# Antibody Fv design against a HicA family toxin

The target was an addiction module toxin of the HicA family.

Target sequence: MPPRLTVREVIRLLETDGWYLVATKCSHRQYKHEIKAGRVTVAGKPSEEVAPGTPNSTLKQSGLKE

Starting Fv, with each chain numbered sequentially (H: marks heavy-chain residues, L: light-chain residues, and target residues have no prefix): VH: QVQLVQSGAEVKKPGSSVKVSCKASGGTFNYYPTSWVRQAPGQGLEWMGWIYIFSGATNYAQKFQGRVIITADESSNTAYMELNSLKSEDTAVYYCAKRPVEETDPGSYESVGALGIWGQGTMVTVSS VL: DIVLTQTPLSLPVSLGDQASISCRSSQSMVDNDGNNLLHWYLQKPGQSPKLLIYKASNRASGVPDRFSGSGSGTDFTLKISRVEAEDLGVYFCSQLGLYNRYTFGAGTKLELK

This is the structural model for those sequences.
Amino acid sequence: MPPRLTVREVIRLLETDGWYLVATKCSHRQYKHEIKAGRVTVAGKPSEEVAPGTPNSTLKQSGLKE
Amino acid sequence: QVQLVQSGAEVKKPGSSVKVSCKASGGTFNYYPTSWVRQAPGQGLEWMGWIYIFSGATNYAQKFQGRVIITADESSNTAYMELNSLKSEDTAVYYCAKRPVEETDPGSYESVGALGIWGQGTMVTVSS
Amino acid sequence: DIVLTQTPLSLPVSLGDQASISCRSSQSMVDNDGNNLLHWYLQKPGQSPKLLIYKASNRASGVPDRFSGSGSGTDFTLKISRVEAEDLGVYFCSQLGLYNRYTFGAGTKLELK
């Protein structure tokens, strides 16, 4: 079983793919990509572990997973 | 105002390594990458790679893959570029650079996508 | 990788001349919002590069209106309506590509005849 990811680790996956922060509100960070369409939202403080299934949903939003 | 201050000039022998630092101050924004760009004497600009200081995420130009290591220290807002196995053609000025960011509304950020903030440059001379 | 080809590589001028510099890219510079991710820099001797024009046609803060950028897709032009002594130096075009990877043109040296 893969370990649960922290918010910071999910953000690292996005940043590695070229996503950058465009908004922060109520512990929600919105990311944009210069080439890829749409926005991706990451919720929670950087040190928190994300809920099961959240990294998969975020990866699908960003196009890093189908 | 973000400022980038780099470490001083270095003289190195072929086969050695160099590590250049780039400290960001004045309201740093660690969610945008810090890039390294070099310029050999009389030549153009050459992008080497970037790092996000917050996460440590990196990306390297193909030409430098395997020879360059870009790292960061989040607590000091400092990025580092280490170039290994130096050759005379690595003699250049090495710059760090960042995209400027503006907070357009509370919690909303914009950037023009261009490298608008540059360090002063670090001359690295590789000679026998 | 995207290739940026600048012409000319050297542009001798007299003060007061109009100057025109071309940048051609091997791939389209248009992003998903319709912006052209092509930028222009001036580097004066002994200095770091300074941003002049971003996204093909937008002047950076503090850049005089004698500088203008135009073009779309793969063909871009920087124009200086009346060259002043402070405009001498090397001009670079640059693009932001996939994964925030940067590419620079070879540069155009604007110099006195």
């Amino acid at each position: 079983m893969p370990p649960r990811l922290t918010v910071r680790e999910v953000i690292r996956l996005l940043e590695t793919d070229g996503w950058y922060l465009v908004a922060t509100k109520c512990s929600h960070r919105q990311y944009k990509h210069e080439i890829k369409a749409g926005r991706v939202t990451v919720a929670g403080k950087p040190s928190e572990e994300v809920a099961p299934g959240t990294p998969n949903s975020t990866l699908k939003q960003s196009g890093l997973k189908e | 105002q973000v400022q980038l201050v780099q470490s001083g000039a270095e003289v190195k022998k072929p086969g050695s390594s160099v590590k250049v630092s780039c400290k960001a101050s004045g309201g740093t924004f660690n969610y945008y990458p810090t890039s390294w760009v070099r310029q050999a004497p009389g030549q153009g600009l050459e992008w080497m790679g970037w790092i996000y200081i917050f996460s440590g995420a990196t990306n390297y130009a193909q030409k430098f893959q395997g020879r360059v290591i870009i790292t960061a220290d989040e607590s000091s807002n400092t990025a580092y570029m280490e170039l290994n196995s130096l050759k005379s053609e690595d003699t250049a000025v090495y710059y760090c650079a960042k995209r400027p960011v503006e907070e357009t509304d509370p919690g909303s950020y914009e950037s023009v996508g261009a490298l608008g903030i540059w360090g002063q440059g670090t001359m690295v001379t590789v000679s026998s | 990788d995207i290739v940026l080809t600048q012409t000319p590589l050297s542009l001798p001028v007299s003060l007061g001349d109009q100057a025109s510099i071309s940048c051609r890219s091997s791939q389209s510079m248009v992003d998903n919002d319709g912006n052209n991710l092509l930028h222009w820099y001036l580097q004066k001797p002994g200095q770091s590069p300074k941003l002049l024009i971003y996204k093909a046609s937008n002047r950076a803060s503090g850049v005089p209106d004698r500088f203008s950028g135009s073009g779309s897709g793969t063909d871009f032009t920087l124009k200086i309506s009346r060259v002043e002594a402070e405009d001498l130096g090397v001009y670079f075009c640059s693009q932001l590509g996939l994964y925030n990877r940067y590419t620079f043109g070879a540069g155009t040296k604007l110099e006195l005849k």

All structures and changes in binding described here came from computer predictions, with no laboratory measurement.

1. The first variant combined H:Y52R and H:S55T in CDR-H2 with H:T104I in CDR-H3. H:Y52 had rested against E15 and hydrogen-bonded to the W19 backbone, H:S55 had touched R12 and hydrogen-bonded to E15, and H:T104 had no consistent partner. Together the replacements were predicted to destabilize the complex severely. No reliable binding mode emerged, and the loss could not be assigned to any one of them.

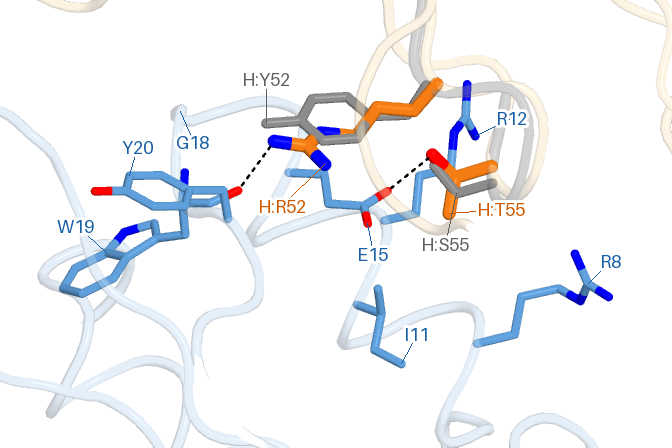
H:S55T and H:Y52R near R12, E15 and W19, with old side chains in gray, new ones in orange and target residues in blue. Throughout, dashed lines are the polar contacts of just the one model drawn; the text counts only contacts that most of the models share.

2. H:Y109P replaced a CDR-H3 tyrosine that lay along L21, V22 and A23 and formed a backbone-to-backbone hydrogen bond with V22. This variant was expected to be a far weaker binder, and it could not be placed confidently on the target. Proline has no amide hydrogen and constrains the backbone, so it probably disrupted pairing with the target strand while also removing the ring.

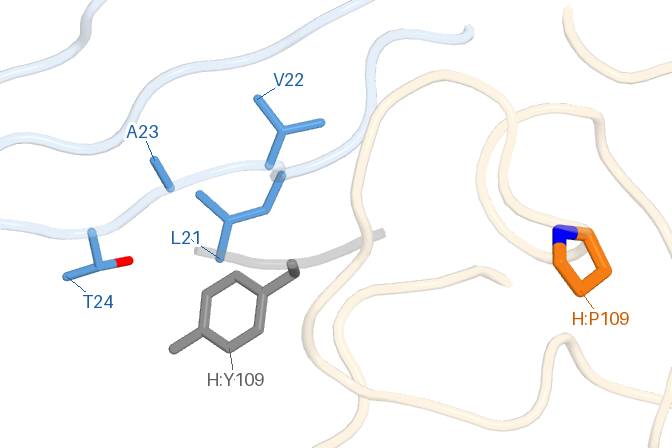
H:Y109P laid onto the incumbent's pose, beside L21, V22, A23 and T24.

3. In CDR-L3, L:Y99I exchanged a ring resting on D17 for a branched aliphatic side chain. Predicted binding was essentially unchanged, and the starting design remained the incumbent. The isoleucine found no lasting partner, and neighboring L:N100 lost its hydrogen bond to the G18 backbone, which suggested that neither contact contributed much.

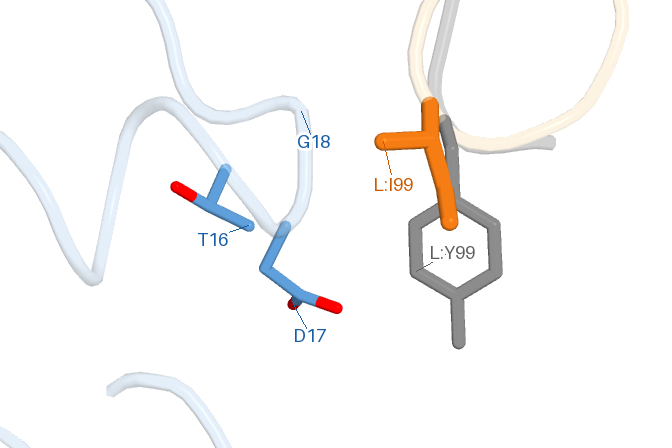
L:Y99I near T16, D17 and G18.

4. H:R99V removed the CDR-H3 arginine that formed a salt bridge with E34. The replacement was predicted to destabilize the complex. Valine made no steady contact and the pose shifted: H:Y31 moved from L21 to I11 and R29, H:Y32 moved from Y20 to L21, and H:W50 left T16. The salt bridge had probably helped to hold the starting orientation.

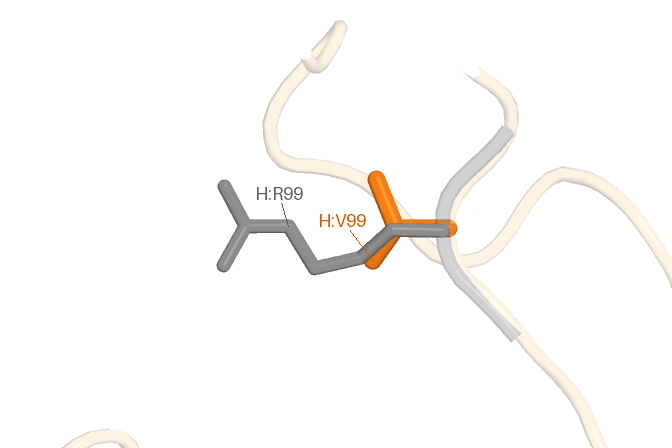
H:R99V, with the old binder laid onto the new pose and no target residue close enough to draw.

5. H:F54I altered the CDR-H2 phenylalanine that sat against R8, I11 and P46. A weaker binder was expected. The isoleucine kept P46 and hydrogen-bonded to R8 through its backbone, but no longer reached I11. Nearby, H:W50 lost T16, H:A57 lost E15, and H:Y52 lost its bond to W19. In this setting the ring seemed to help seat the whole loop.

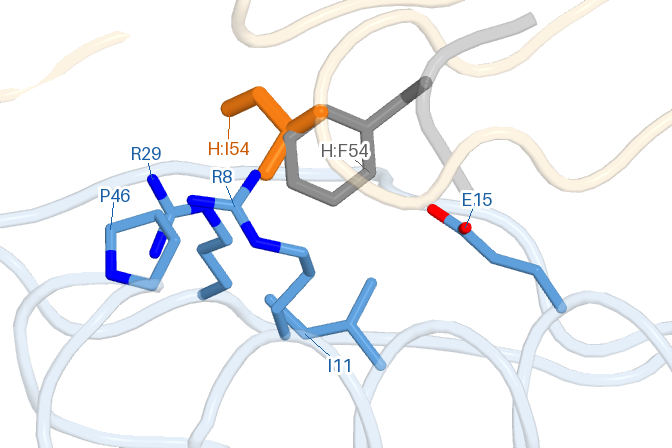
H:F54I among R8, I11, E15, R29 and P46.

6. H:Y31F and H:Y52F each removed a hydroxyl, while H:A57S added one. H:Y31 in CDR-H1 had touched L21, H:Y52 had engaged E15 and the W19 backbone, and H:A57 had fitted against E15 and T16. The predicted result was a much less stable complex. The phenylalanines kept L21 and E15, respectively, but the W19 bond was gone and the serine only grazed the target helix. H:Y109 also lost its packing against L21 and A23. Either CDR-H2 change could have loosened the fit, though neither was isolated.

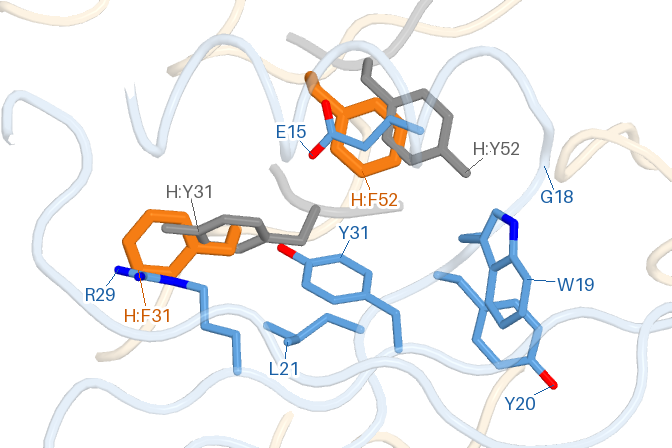
H:Y31F and H:Y52F near E15, W19 and L21.

7. H:G56Q, H:A57Q and L:Y99H replaced a glycine that brushed R12, the alanine against E15 and T16, and the tyrosine on D17. This variant was expected to bind more weakly than the incumbent. H:Q56 had no regular partner, H:Q57 kept only T16, and L:H99 formed a backbone hydrogen bond to E34. The pose shifted and the salt bridge between H:R99 and E34 broke, possibly because the longer CDR-H2 side chains displaced the loop.

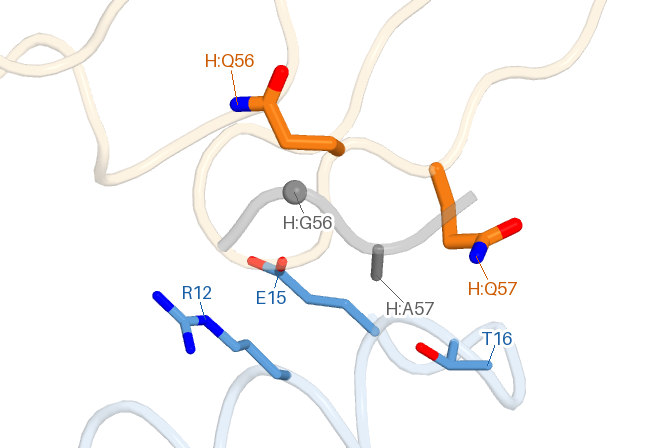
H:A57Q and H:G56Q beside R12, E15 and T16.

8. H:Y31K, H:W50H and L:Y99S changed aromatic residues that had touched L21, T16 and D17, respectively. The combination was predicted to destabilize the complex greatly, leaving no dependable pose. Stripping hydrophobic surface from several loops at once was a plausible cause, but the individual effects could not be separated.

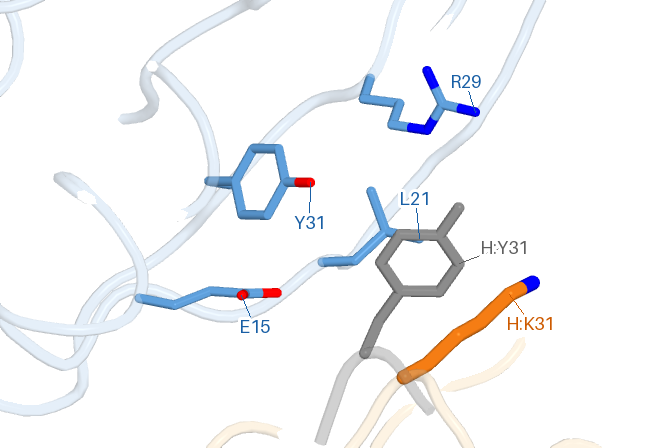
H:Y31K laid onto the incumbent's pose, near E15, L21 and R29.

9. H:A57H put an imidazole where a methyl group had fitted against E15 and T16. With this replacement alone, a much weaker binder was expected, and no convincing complex was obtained. The loop ran close to the target helix here and probably had no room for a ring.

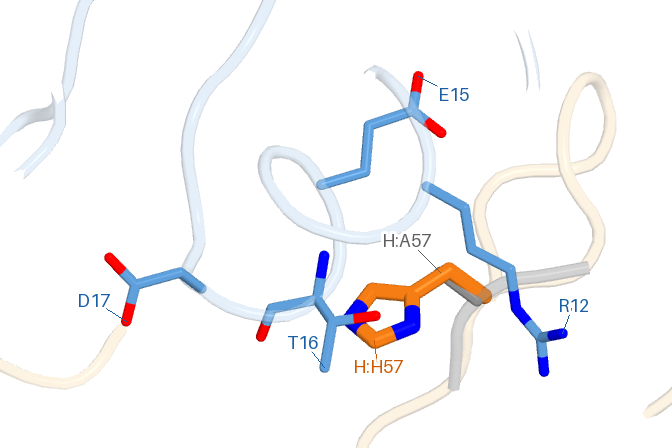
H:A57H laid onto the incumbent's pose, facing R12, E15, T16 and D17.

10. H:A57H appeared again, now with H:F54L and H:G107S. Besides the alanine on E15 and T16, this changed the ring against R8, I11 and P46 and a CDR-H3 glycine whose backbone bonded to that of T24. The complex was predicted to be far less stable, with no well-defined pose. The histidine had done as much alone, so little could be learned about the other replacements.

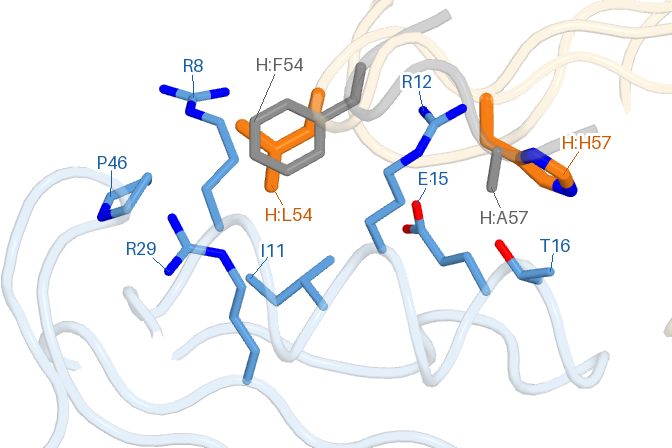
H:F54L and H:A57H near R8, I11, E15, T16 and P46.

11. H:A57Y, H:R99A and H:Y109L altered, in turn, the contact with E15 and T16, the salt bridge to E34, and the residue lying along L21 to A23. The variant was expected to be a far weaker binder and had no trustworthy placement. Each position had already proved sensitive to a single replacement, so crowding at the helix, loss of charge and loss of the ring could all have contributed.

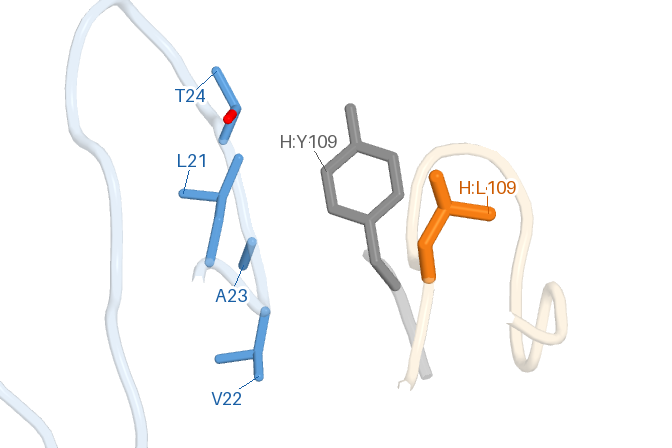
H:Y109L laid onto the incumbent's pose, alongside L21 to T24.

12. H:F29Y, H:G56K and L:N100Y came together. H:F29 had touched L21, H:G56 had skimmed R12, and L:N100 had hydrogen-bonded to the G18 backbone. The predicted stability of the complex hardly moved, and the incumbent stayed. H:Y29 lost steady contact, H:K56 still only skimmed R12, and L:Y100 leaned on G18. H:A57 gained R12, while the H:Y52 bond to W19 and the contacts of H:F54 with I11 and L:L96 with E34 disappeared. None of these lost contacts therefore seemed indispensable by itself.

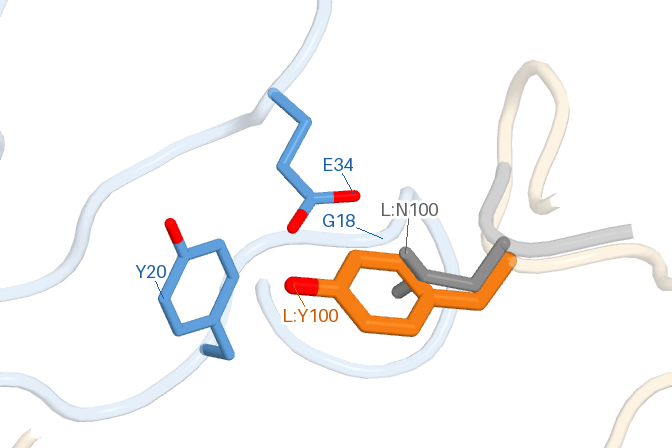
L:N100Y near G18, Y20 and E34.

13. H:Y109H placed a smaller, more polar ring at the position that covered L21, V22 and A23 and paired with the V22 backbone. It was predicted to destabilize the complex. The histidine's backbone bonded to T24 instead and the packing was lost, as were the contacts of H:W50 with T16 and H:A57 with E15. Tyrosine's broader ring probably suited this nonpolar stretch better.

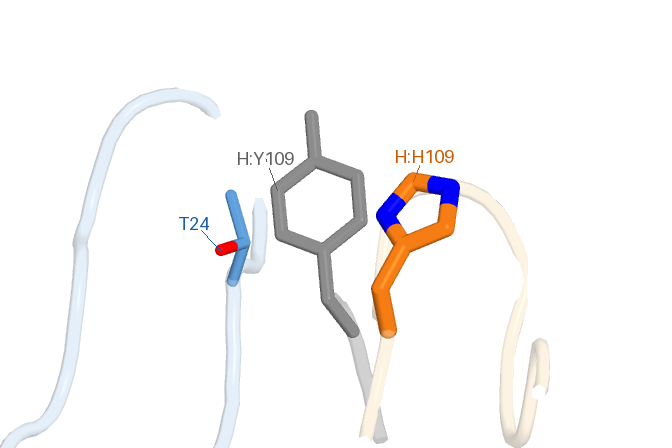
H:Y109H beside T24, with the old binder laid onto the new pose.

14. H:Y31D introduced a carboxylate in place of the CDR-H1 ring touching L21. The variant was expected to bind about as well as the incumbent and was not kept. Aspartate still touched L21, although H:F54 lost I11 and L:L96 lost E34. The starting pose evidently did not need an aromatic residue here.

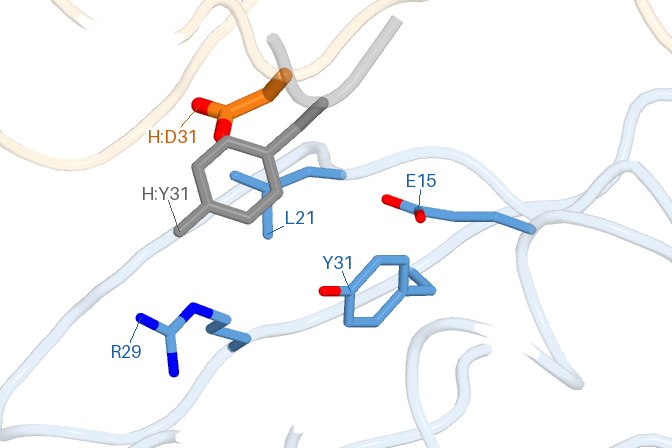
H:Y31D near E15, L21 and R29.

15. H:Y52T, H:F54T and H:G113T introduced threonines for the tyrosine on E15 and W19, the phenylalanine on R8, I11 and P46, and a CDR-H3 glycine in faint contact with E34. The set was predicted to stabilize the complex, and this variant became the incumbent. H:T52 touched and hydrogen-bonded to E15, H:T54 touched P46 and made a backbone bond to R8, and H:T113 met Y20. The pose shifted, bringing H:Y31 onto I11, R29 and P46, while H:W50 left T16, H:Y32 left Y20 and H:R99 gave up E34.

Smaller CDR-H2 side chains may have allowed a new seating, supported by the E15 bond and the Y20 contact. No replacement could be credited alone: isoleucine at H:54 had made the same contacts as threonine, yet was predicted to weaken binding.

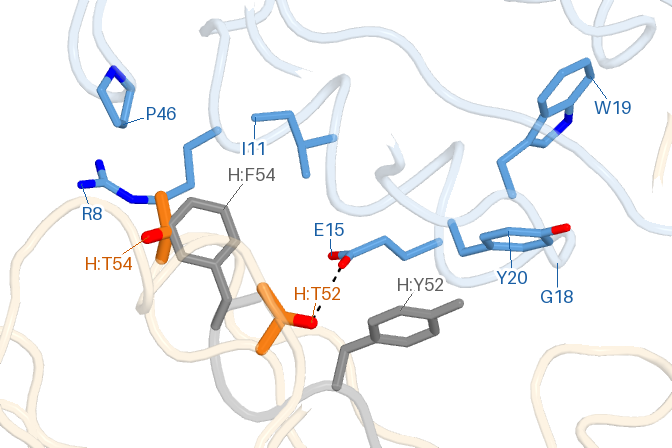
H:F54T and H:Y52T near R8, I11, E15, W19 and P46.

16. On this incumbent, H:S108Y enlarged a CDR-H3 serine that had only glancing contact with T24 and K25. A stronger binder was expected, and the replacement was carried forward. The tyrosine lay against A23 and K25, where a ring could cover the alanine methyl and the aliphatic part of the lysine. This added packing apparently outweighed the loss of L:N32's bond to the H33 backbone and L:D33's packing against K32.

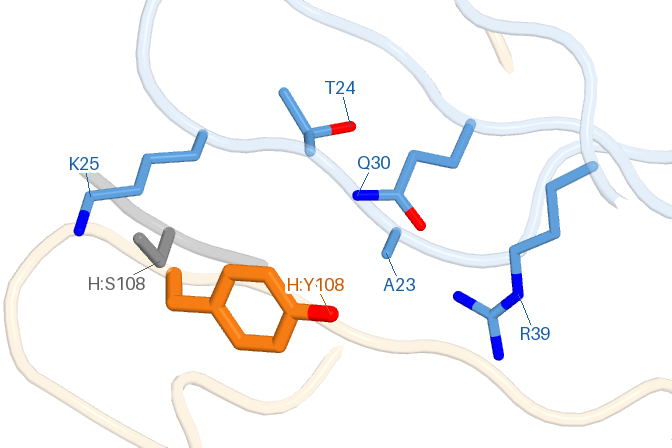
H:S108Y near A23, T24, K25, Q30 and R39.

17. H:Y32M, H:R99D and L:L96Y were applied together. In the incumbent, H:Y32 touched L21, H:R99 hydrogen-bonded to the L21 backbone, and L:L96 touched Y20. No appreciable change in stability was predicted, so the incumbent stood. H:M32 and L:Y96 kept their partners, while H:D99 had none. H:T113 lost Y20 and H:A57 lost R12, but H:S111 gained V22, and CDR-L3 took up contact with E34 as L:M29 released it. The arginine may have mattered less once it no longer paired with E34.

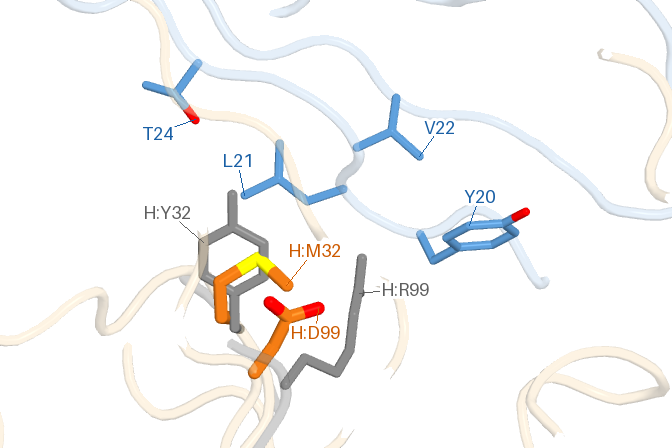
H:Y32M and H:R99D near Y20, L21, V22 and T24.

18. H:S55P, H:A57D and L:D33Y changed both CDR-H2 and CDR-L1. H:S55 had touched I11 and R12, bonding to R12 through its backbone and also to E15. H:A57 had sat against R12 and E15, and L:D33 had formed salt bridges with K32 and R39. The replacements were predicted to destabilize the complex sharply, and no credible pose remained. Lost hydrogen bonding, an acid beside E15 and broken salt bridges were all plausible causes.

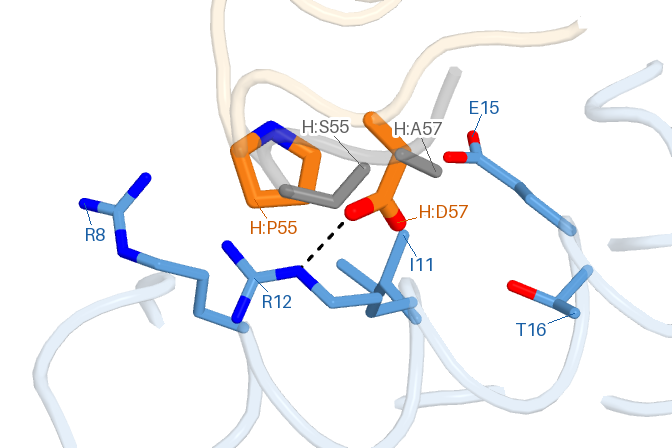
H:S55P and H:A57D facing R8, I11, R12, E15 and T16.

The best design overall was variant 16, carrying H:Y52T, H:F54T, H:S108Y and H:G113T. It was expected to be a stronger binder than the starting Fv, although its predicted interface was only moderately confident.

Final sequence: VH: QVQLVQSGAEVKKPGSSVKVSCKASGGTFNYYPTSWVRQAPGQGLEWMGWITITSGATNYAQKFQGRVIITADESSNTAYMELNSLKSEDTAVYYCAKRPVEETDPGYYESVTALGIWGQGTMVTVSS VL: DIVLTQTPLSLPVSLGDQASISCRSSQSMVDNDGNNLLHWYLQKPGQSPKLLIYKASNRASGVPDRFSGSGSGTDFTLKISRVEAEDLGVYFCSQLGLYNRYTFGAGTKLELK

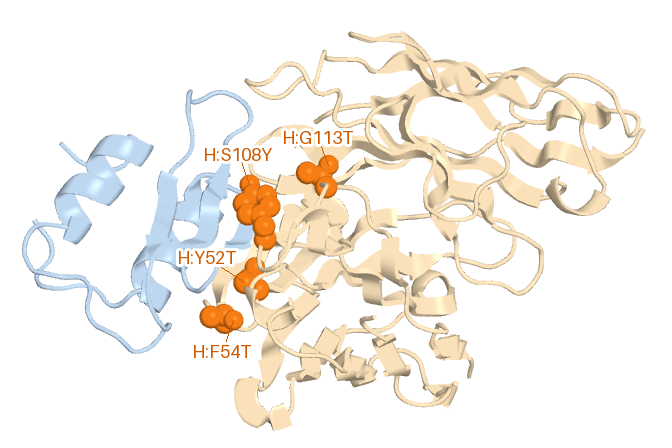
The whole final complex, with the target in pale blue, the binder in pale orange and side chains that differ from the start as orange spheres.

Against the target helix from R8 to E15, the predictions favored a compact CDR-H2: threonines at H:52 and H:54, introduced together with H:T113, hydroxyls from H:T52 and H:S55 toward E15, and alanine at H:57. Beside this loop, H:Y31 covered I11, R29 and P46, and framework H:E74 paired with R8.

Along the strand from Y20 to K25, they favored backbone pairing backed by side-chain packing. H:Y109 and H:S111 bonded to the backbones of T24 and V22, the H:Y108 ring covered A23 and K25, and H:T113 and L:L96 met Y20. H:S108Y was the only replacement predicted to help on its own. In the light chain, acidic L:D31 and L:D33 complemented K32, with L:D33 also reaching R39, though neither was tested alone.

The predictions argued against bulk at H:57, where every variant departing from alanine fared worse, and against proline or histidine at H:109. Isoleucine at H:54 and valine at H:99 were also unfavorable as single replacements. These preferences came largely from the starting pose and may not all hold in the shifted one.